The target, the C-terminal nickel-binding domain of a bacterial NikR-type transcription factor, had the sequence: MSKRVGFVGIIIEDRKKAAHAVNEILSEHAEIIVARVGLPYRERGCSVITLIVDATTDELGALTGRLGALDGVTVKSGLTKQSPS

The starting binder, an antibody Fv, had the sequence: VH: QVQLVESGGGVVRPGRSLRLSCAASGFTFSSYDMNWVRQAPGKGLEWVAYISKSSSYIYYRDSVKGRFTISRDDSKNTLYLQMNSLRTEDTAVYYCAKTPEFYVTGKDFVVLLDVWGLGTTVTVSS VL: DIVMTQSPLSLSVTPGEPASISCRSSQSVVYYRMLNLLDWYLQKPGHSPQLLIYLASMRASGVPDRFSGSGSGTEYTLKISRVEAEDVGVYYCMQSYEVPPTFGQGTKLEIK

Co-folded model of the target and the binder:
């Protein structure tokens, strides 16, 4: 159950107005979030949030599961196998 | 369209002052940290100053500290750089640049320059 | 201040060939365990700089996938898998690990 470094890509469709719910979920999982970069992609009608996380697979799954349940939100994630020595 | 347009550049003698302005449009200016970056003729990029949203945090490169003042007026969507006691080595194109929302655990801020202005030229010569 | 050193300072590439630019920092710019606070910018001739890569390896919005970034610690690389004419300009790395953020001296890319 060790923590691993990983990433989460979040795509939020502007028309679904899910950004507030996304931000609330992120604040509730702040303990595993090391970095967050938010870049709007207005030409495509969406916003992109990139997270760097330090999490167990269970912690990442809890975060991504909640985000993926939101209408208009697409989530992609991954963890490294092991920290580089 | 997200856009940053600088103005206020010119030719001045050493020891004089200039005030640069940067007009922002196409985004909620008050929500973002802002920066000034300069580029001397034929040279590379050099970060100059940073101001957070709400103006709570302000930082300068050492060579301009005490001479330059960064400020912002969120009601006018405008960033400023007051440049006093100008020196020949301050000659450069000055860009304003926006930092997106960028949070790192344990840091007050991190500079990332996702949108840049067009630049305004400052020449300091005797 | 952290000194950023780029190599080469200039390169000339045949269209369609790969290009590789390195950036070395005078001290580690890795924060926390794996957060590489290193970014890449491109300044096309006559234009303002534009963000290409952030956090060493993340492409900014709209940047073609022929651009990739890698590295950790003190050594970082920007690669272009197949150079196109629109890629000409000066490439800068920048560290954001500490204040002041500092740029490399730039690498000029030209087409042969």
């Amino acid at each position: 159950m060790s923590k691993r470094v990983g990433f989460v890509g979040i795509i939020i469709e502007d028309r679904k107005k899910a950004a507030h719910a996304v931000n609330e979920i992120l604040s509730e999982h702040a303990e595993i979030i090391v970095a967050r970069v938010g870049l709007p992609y207005r030409e495509r009608g969406c916003s992109v949030i990139t997270l760097i996380v330090d999490a167990t697979t269970d912690e990442l799954g809890a975060l991504t599961g909640r985000l993926g349940a939101l209408d208009g939100v697409t989530v992609k994630s991954g963890l490294t196998k092991q920290s580089p020595s | 369209q997200v856009q940053l347009v600088e103005s206020g550049g010119g030719v001045v003698r050493p020891g004089r002052s200039l005030r640069l302005s940067c007009a922002a449009s196409g985004f909620t200016f008050s929500s973002y940290d802002m920066n000034w970056v300069r580029q001397a003729p034929g040279k590379g990029l050099e970060w100059v100053a940073y101001i957070s949203k709400s103006s709570s945090y302000i930082y300068y490169r050492d060579s301009v500290k005490g001479r330059f003042t960064i400020s912002r007026d969120d009601s006018k969507n405008t960033l400023y750089l007051q440049m006093n006691s100008l020196r020949t080595e301050d000659t450069a194109v000055y860009y304003c640049a926006k930092t997106p929302e960028f949070y790192v655990t344990g840091k007050d801020f991190v500079v990332l320059l996702d949108v840049w202005g067009l630049g305004t030229t400052v020449t300091v010569s005797s | 201040d952290i000194v950023m050193t780029q190599s080469p300072l200039s390169l000339s590439v045949t269209p369609g060939e790969p290009a590789s630019i390195s950036c070395r920092s005078s001290q580690s710019v890795v924060y926390y365990r794996m957060l590489n606070l290193l970014d890449w910018y491109l300044q096309k001739p006559g234009h303002s700089p534009q963000l290409l890569i952030y956090l060493a390896s993340m492409r900014a919005s709209g940047v073609p996938d022929r651009f990739s970034g890698s590295g950790s610690g003190t050594e970082y690389t920007l690669k272009i898998s197949r150079v196109e004419a629109e890629d000409v300009g000066v490439y800068y790395c920048m560290q954001s690990y500490e204040v002041p953020p500092t740029f490399g001296q730039g690498t000029k890319l030209e087409i042969k």

Binder residues are marked HC (heavy chain) or LC (light chain) and numbered sequentially along each chain; unmarked residues belong to the target. All structures and binding effects described here, however plausible, were predicted rather than measured.

The site centred on a target strand running from Val34 to Tyr41. In CDR-H3, HC Glu101, HC Tyr103 and HC Thr105 formed backbone hydrogen bonds with Gly38, Arg36 and Val34, respectively, while HC Phe102 rested on Val37 and both HC Pro100 and HC Asp114 met Leu39. The light chain covered a largely hydrophobic surface comprising Val5, Val34, Ala35, Val37, Leu39, Tyr41, Thr50 and Ile52. Each variant was compared with the parent sequence, meaning the best design up to that point.

Much tighter binding was computed for HC T105K + LC M58Y. In CDR-H3, the lysine kept the threonine's contacts with Val34 and added a hydrogen bond to the backbone of Glu31. In CDR-L2, the tyrosine reached Ile52 as well as Thr50, and nearby LC Ser61 gained a hydrogen bond to the Pro40 backbone. Either edit could have supplied the benefit, and both entered the parent sequence.

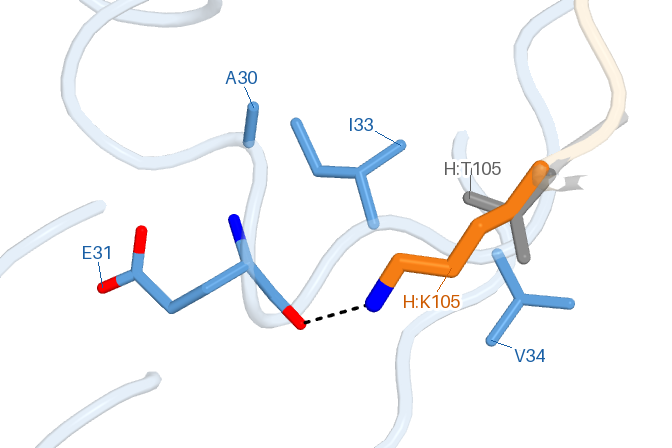
HC T105K beside Ala30, Glu31, Ile33 and Val34, with the old side chain in gray, the new one in orange and target residues in blue. Each close-up shows one of several predicted models, with close polar atoms joined by dashes; the text counts only contacts that most of the models share.

The LC A60D variant's predicted affinity stayed roughly level with that of the parent sequence. Alanine and aspartate alike only grazed Leu39, suggesting that this CDR-L2 position was peripheral enough to tolerate a charge. Elsewhere, HC Val2 met Arg42 and LC Ser61 lost its hydrogen bond. The edit was not kept.

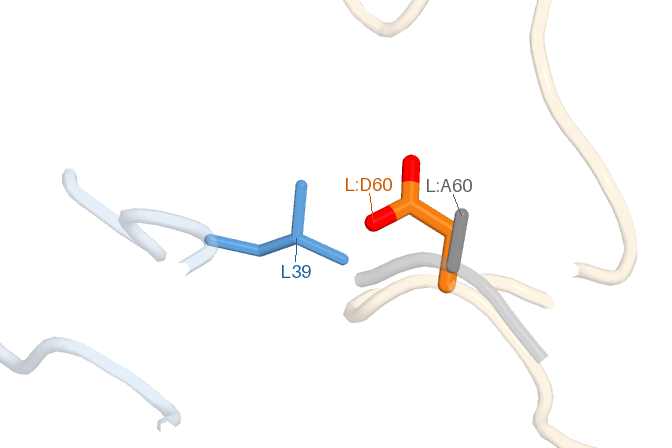
LC A60D beside target Leu39.

With HC G26R, modelled binding came out about equal to that of the parent sequence. This CDR-H1 position scarcely reached Arg42 before or after the edit, so the long side chain apparently found nothing useful to hold. Glycine was retained.

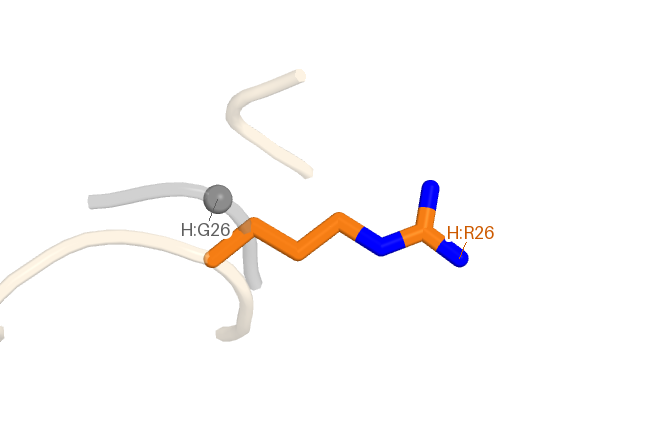
HC G26R, with no target residue near enough to be drawn.

Against the target, the HC F102E variant was predicted to perform far worse than the parent sequence. The phenylalanine had lain against Val37, whereas the variant could not be placed reliably and was discarded. Exchanging an aromatic ring for a carboxylate probably removed hydrophobic packing and set a charge against a nonpolar surface.

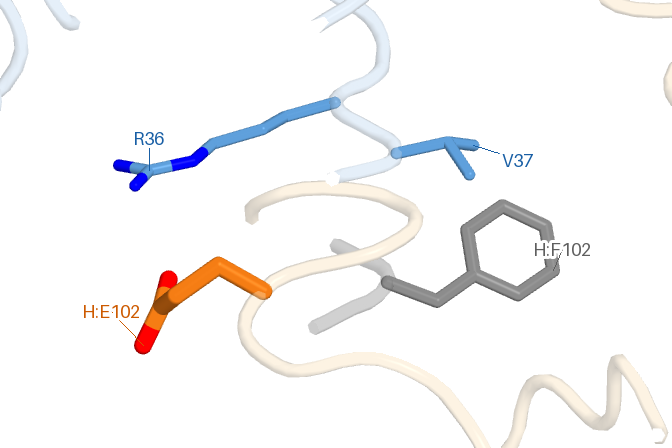
HC F102E, superimposed on the parent pose, with target Arg36 and Val37.

Applied to this binder, LC L35V was predicted to benefit binding. The smaller CDR-L1 side chain preserved the leucine's contacts with Ala35 and Ile52. Around it, LC Met34 gained contact with Ile52 as LC Tyr58 lost it, and LC Leu55 reached Val37. Valine may have let its neighbours settle more closely onto the target, and it was carried forward.

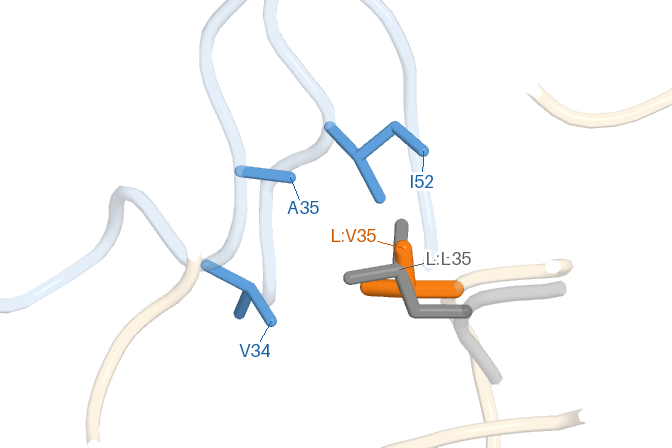
LC L35V with target Val34, Ala35 and Ile52.

For HC K105Y, the predicted outcome was a large loss of affinity. The lysine had bonded to the backbones of Glu31 and Val34, but no dependable binding arrangement emerged with tyrosine. A rigid ring may fit poorly where a flexible chain could lie along Val34 and reach Glu31. Lysine stayed.

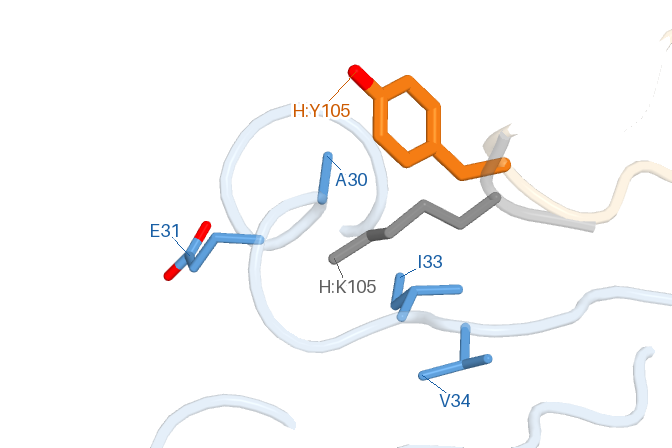
HC K105Y, superimposed on the parent pose, with target Ala30, Glu31, Ile33 and Val34.

Much weaker binding was computed for LC L55Y + LC S61H. In the parent's CDR-L2, the leucine touched Val37, while the serine lay against Tyr41 and bonded to the Pro40 backbone. Two larger rings may have crowded the interface, but the variant's placement was too uncertain to show this or to separate the edits. Neither was kept.

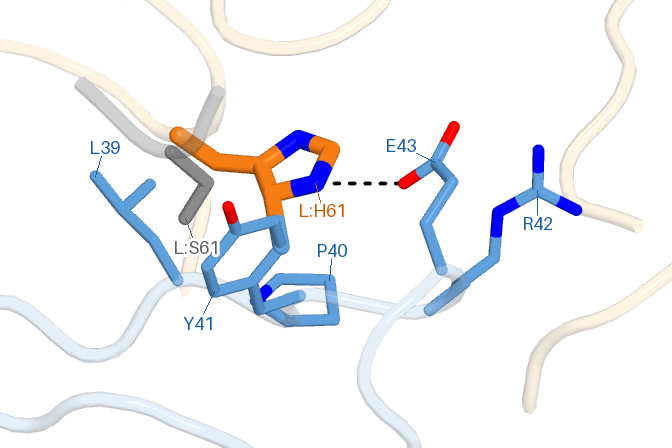
LC S61H with target Leu39, Pro40, Tyr41, Arg42 and Glu43.

The HC G26W + LC Y54T variant's predicted affinity sank far below that of the parent sequence. The framework residue LC Tyr54 had covered Val37, Leu39 and Thr50 and hydrogen-bonded to the last. Threonine only brushed Val37, and LC Leu55 lost its contact there too. The tryptophan made no lasting contact from an already marginal position. Loss of the tyrosine ring therefore seemed the likelier cause, although it was not tested alone, and both edits were dropped.

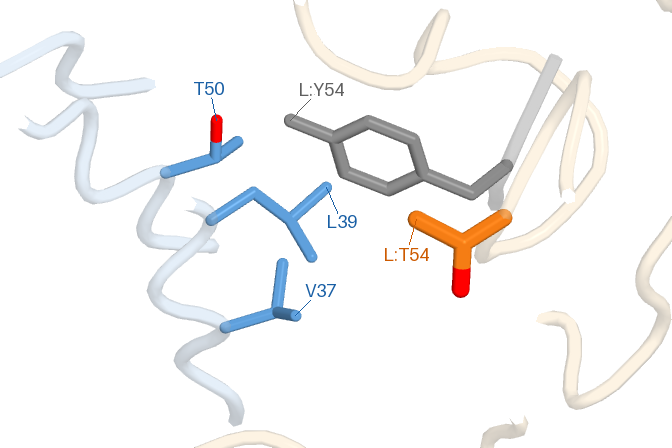
LC Y54T with target Val37, Leu39 and Thr50.

With LC M34I, predicted binding came out much the same as for the parent sequence. Isoleucine maintained this CDR-L1 position's contacts with Val5, Val34 and Ile52 but gave up Asp54 and Pro84, which suggested that the three aliphatic partners mattered most. Methionine remained in place.

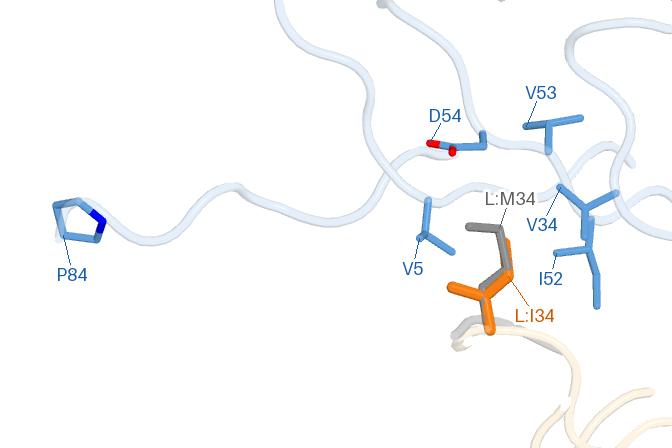
LC M34I with target Val5, Val34, Ile52, Val53, Asp54 and Pro84.

The LC L55M variant performed on par with the parent sequence in the predictions. Methionine touched Val37, as leucine had, and also extended to Ile52. The added contact brought no evident advantage, perhaps because a more flexible chain costs more to immobilize, and the edit was not adopted.

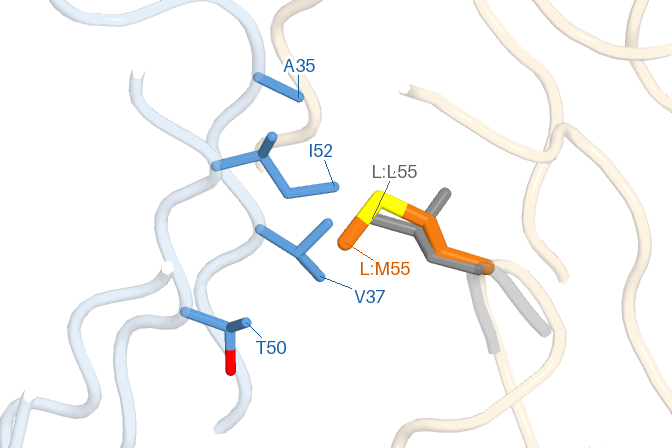
LC L55M with target Ala35, Val37, Thr50 and Ile52.

The pair LC M34I + LC Y58N was predicted to be detrimental to binding. Isoleucine made the same contacts as it had alone, while asparagine hardly reached Thr50, on which the tyrosine had rested. Since LC M34I by itself was neutral, the loss probably arose from the short, polar side chain at LC 58. The parent sequence was unchanged.

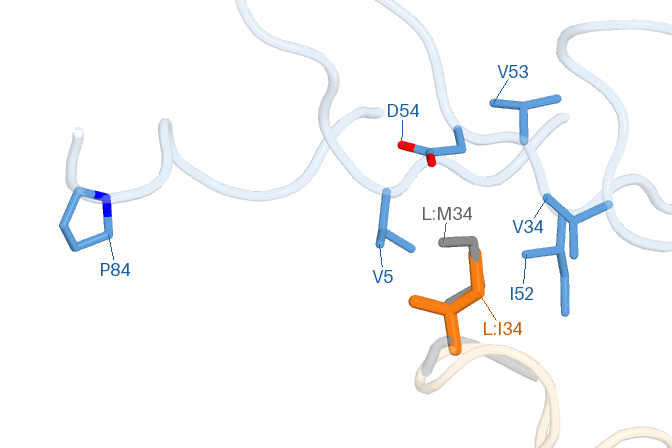
LC M34I in the paired variant, with target Val5, Val34, Ile52, Val53, Asp54 and Pro84.

For LC R33E + LC M34I, the prediction was a loss of affinity. The CDR-L1 arginine had leaned on Pro84, whereas glutamate found no stable partner, and LC Tyr54 lost its packing against Thr50. Isoleucine behaved as before, which pointed to the charge reversal, possibly through repulsion from the target's Asp54. This pair was also set aside.

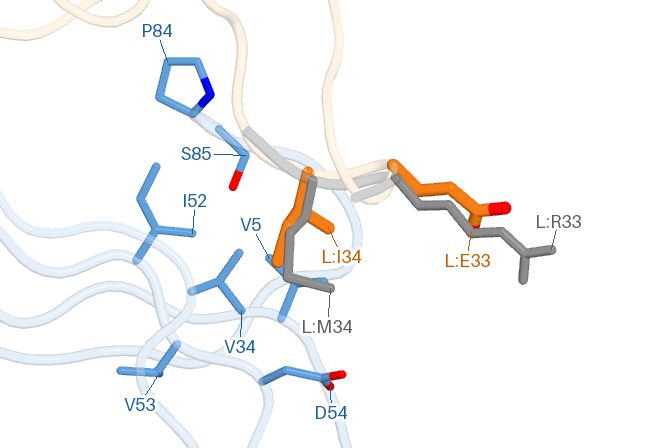
LC R33E + LC M34I with target Val5, Val34, Ile52, Val53, Asp54, Pro84 and Ser85.

The computed result for HC P100N was far weaker binding. Asparagine gained a hydrogen bond to the Gly38 backbone but gave up the proline's contact with Leu39, which HC Asp114 also lost. The new bond apparently could not replace that packing, and proline's rigidity may additionally have held CDR-H3 in shape. Proline was retained.

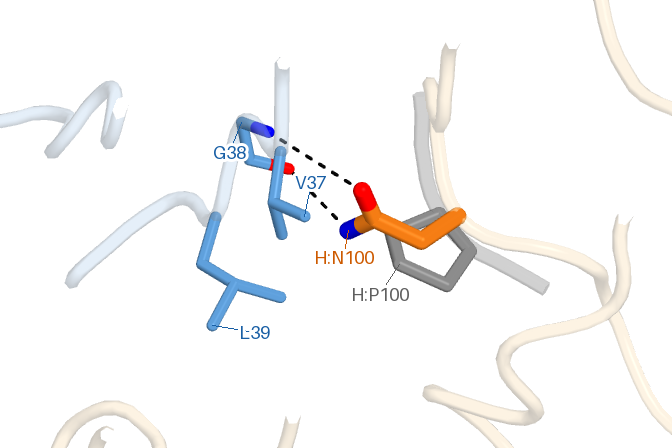
HC P100N with target Val37, Gly38 and Leu39.

The LC S61R variant's expected affinity fell far below that of the parent sequence. Arginine still met Tyr41 but lacked the serine's hydrogen bond to Pro40, and the contacts of LC Val35 with Ile52 and LC Leu55 with Val37 disappeared. A bulky residue here may have displaced the light chain, a reading consistent with the earlier histidine-containing variant. The edit was rejected.

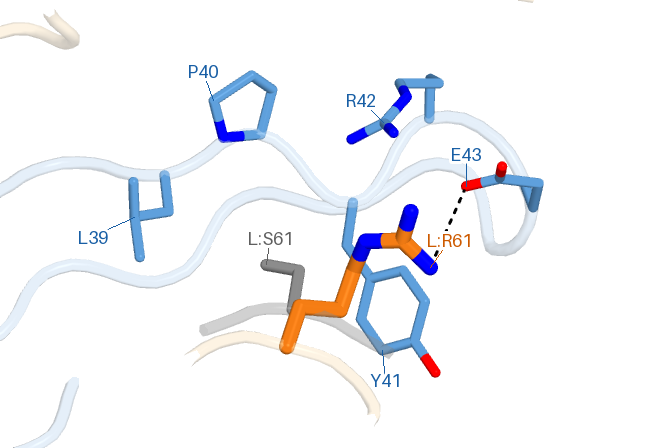
LC S61R with target Leu39, Pro40, Tyr41, Arg42 and Glu43.

With HC P100M + HC Y103E, modelled binding came out much weaker than for the parent sequence. The proline had covered Leu39, and the tyrosine had both lain along Arg36 and paired with its backbone. The variant yielded no trustworthy complex and was not pursued. Losing proline had already been costly, so the glutamate's share could not be judged.

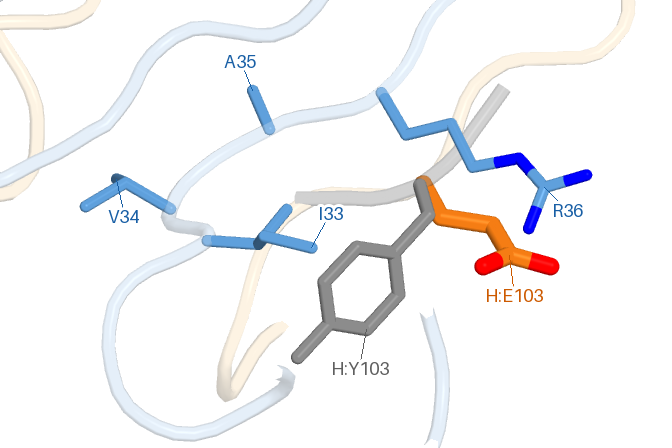
HC Y103E with target Ile33, Val34, Ala35 and Arg36.

Against the target, the LC R33K variant was predicted to perform about as well as the parent sequence. Like glutamate, lysine lost the Pro84 contact and formed no persistent replacement, yet it carried no penalty. Charge thus appeared to matter more here than packing. Arginine was left in place.

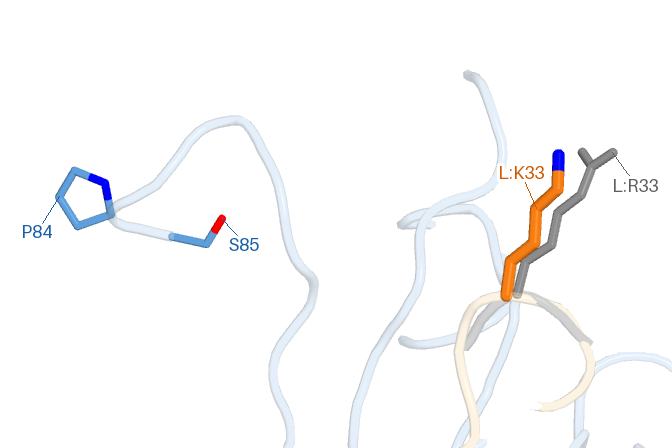
LC R33K with target Pro84 and Ser85.

Applied to the parent sequence, LC Y54F was predicted to improve binding. Phenylalanine kept the ring against Val37, Leu39 and Thr50, although the hydrogen bond to Thr50 and the contact of LC Leu55 with Val37 were lost. The contacts alone did not explain the gain; possibly the hydroxyl had cost more to bury than its bond returned. The edit was kept.

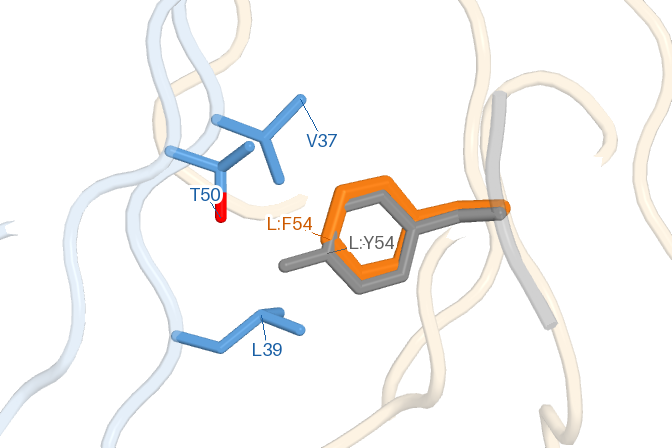
LC Y54F with target Val37, Leu39 and Thr50.

The best design overall, HC T105K + LC L35V + LC Y54F + LC M58Y, had a confidently modelled interface and was predicted to bind far better than the starting Fv. Its sequence was: VH: QVQLVESGGGVVRPGRSLRLSCAASGFTFSSYDMNWVRQAPGKGLEWVAYISKSSSYIYYRDSVKGRFTISRDDSKNTLYLQMNSLRTEDTAVYYCAKTPEFYVKGKDFVVLLDVWGLGTTVTVSS VL: DIVMTQSPLSLSVTPGEPASISCRSSQSVVYYRMVNLLDWYLQKPGHSPQLLIFLASYRASGVPDRFSGSGSGTEYTLKISRVEAEDVGVYYCMQSYEVPPTFGQGTKLEIK

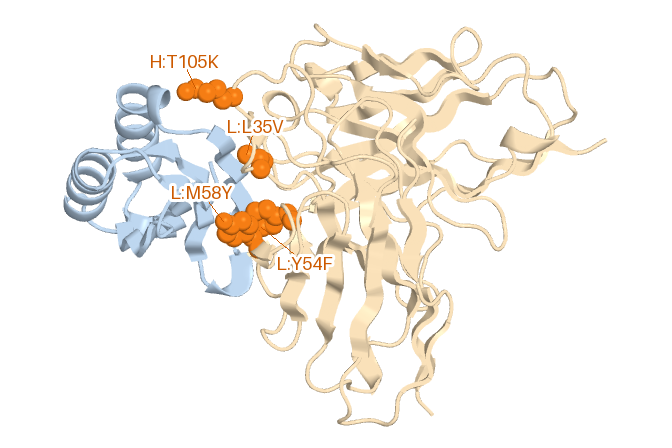
The final complex, with the target in pale blue, the binder in pale orange and side chains that differ from the start as orange spheres.

Taken together, the predictions favored a binder that paired its CDR-H3 backbone with Val34, Arg36 and Gly38 and covered the adjoining hydrophobic surface. On the heavy chain, this meant proline at HC 100 against Leu39, an aromatic ring at HC 102 against Val37, and lysine at HC 105 reaching Glu31. In the final model, Arg36 was also held by HC Tyr103 and a salt bridge from HC Glu101.

On the light chain, the predictions favored phenylalanine at LC 54, a compact valine at LC 35, a small hydrogen-bonding serine at LC 61, and a side chain large enough to reach Thr50 at LC 58. Conservative hydrophobic exchanges were tolerated at LC 34 and LC 55, as was either arginine or lysine at LC 33, where the final arginine formed a salt bridge with Asp54. The changes to avoid were acidic residues at HC 102 and probably LC 33, tyrosine at HC 105, bulk at LC 61, and polar replacements that sacrificed packing on Val37 or Leu39, even in return for a hydrogen bond.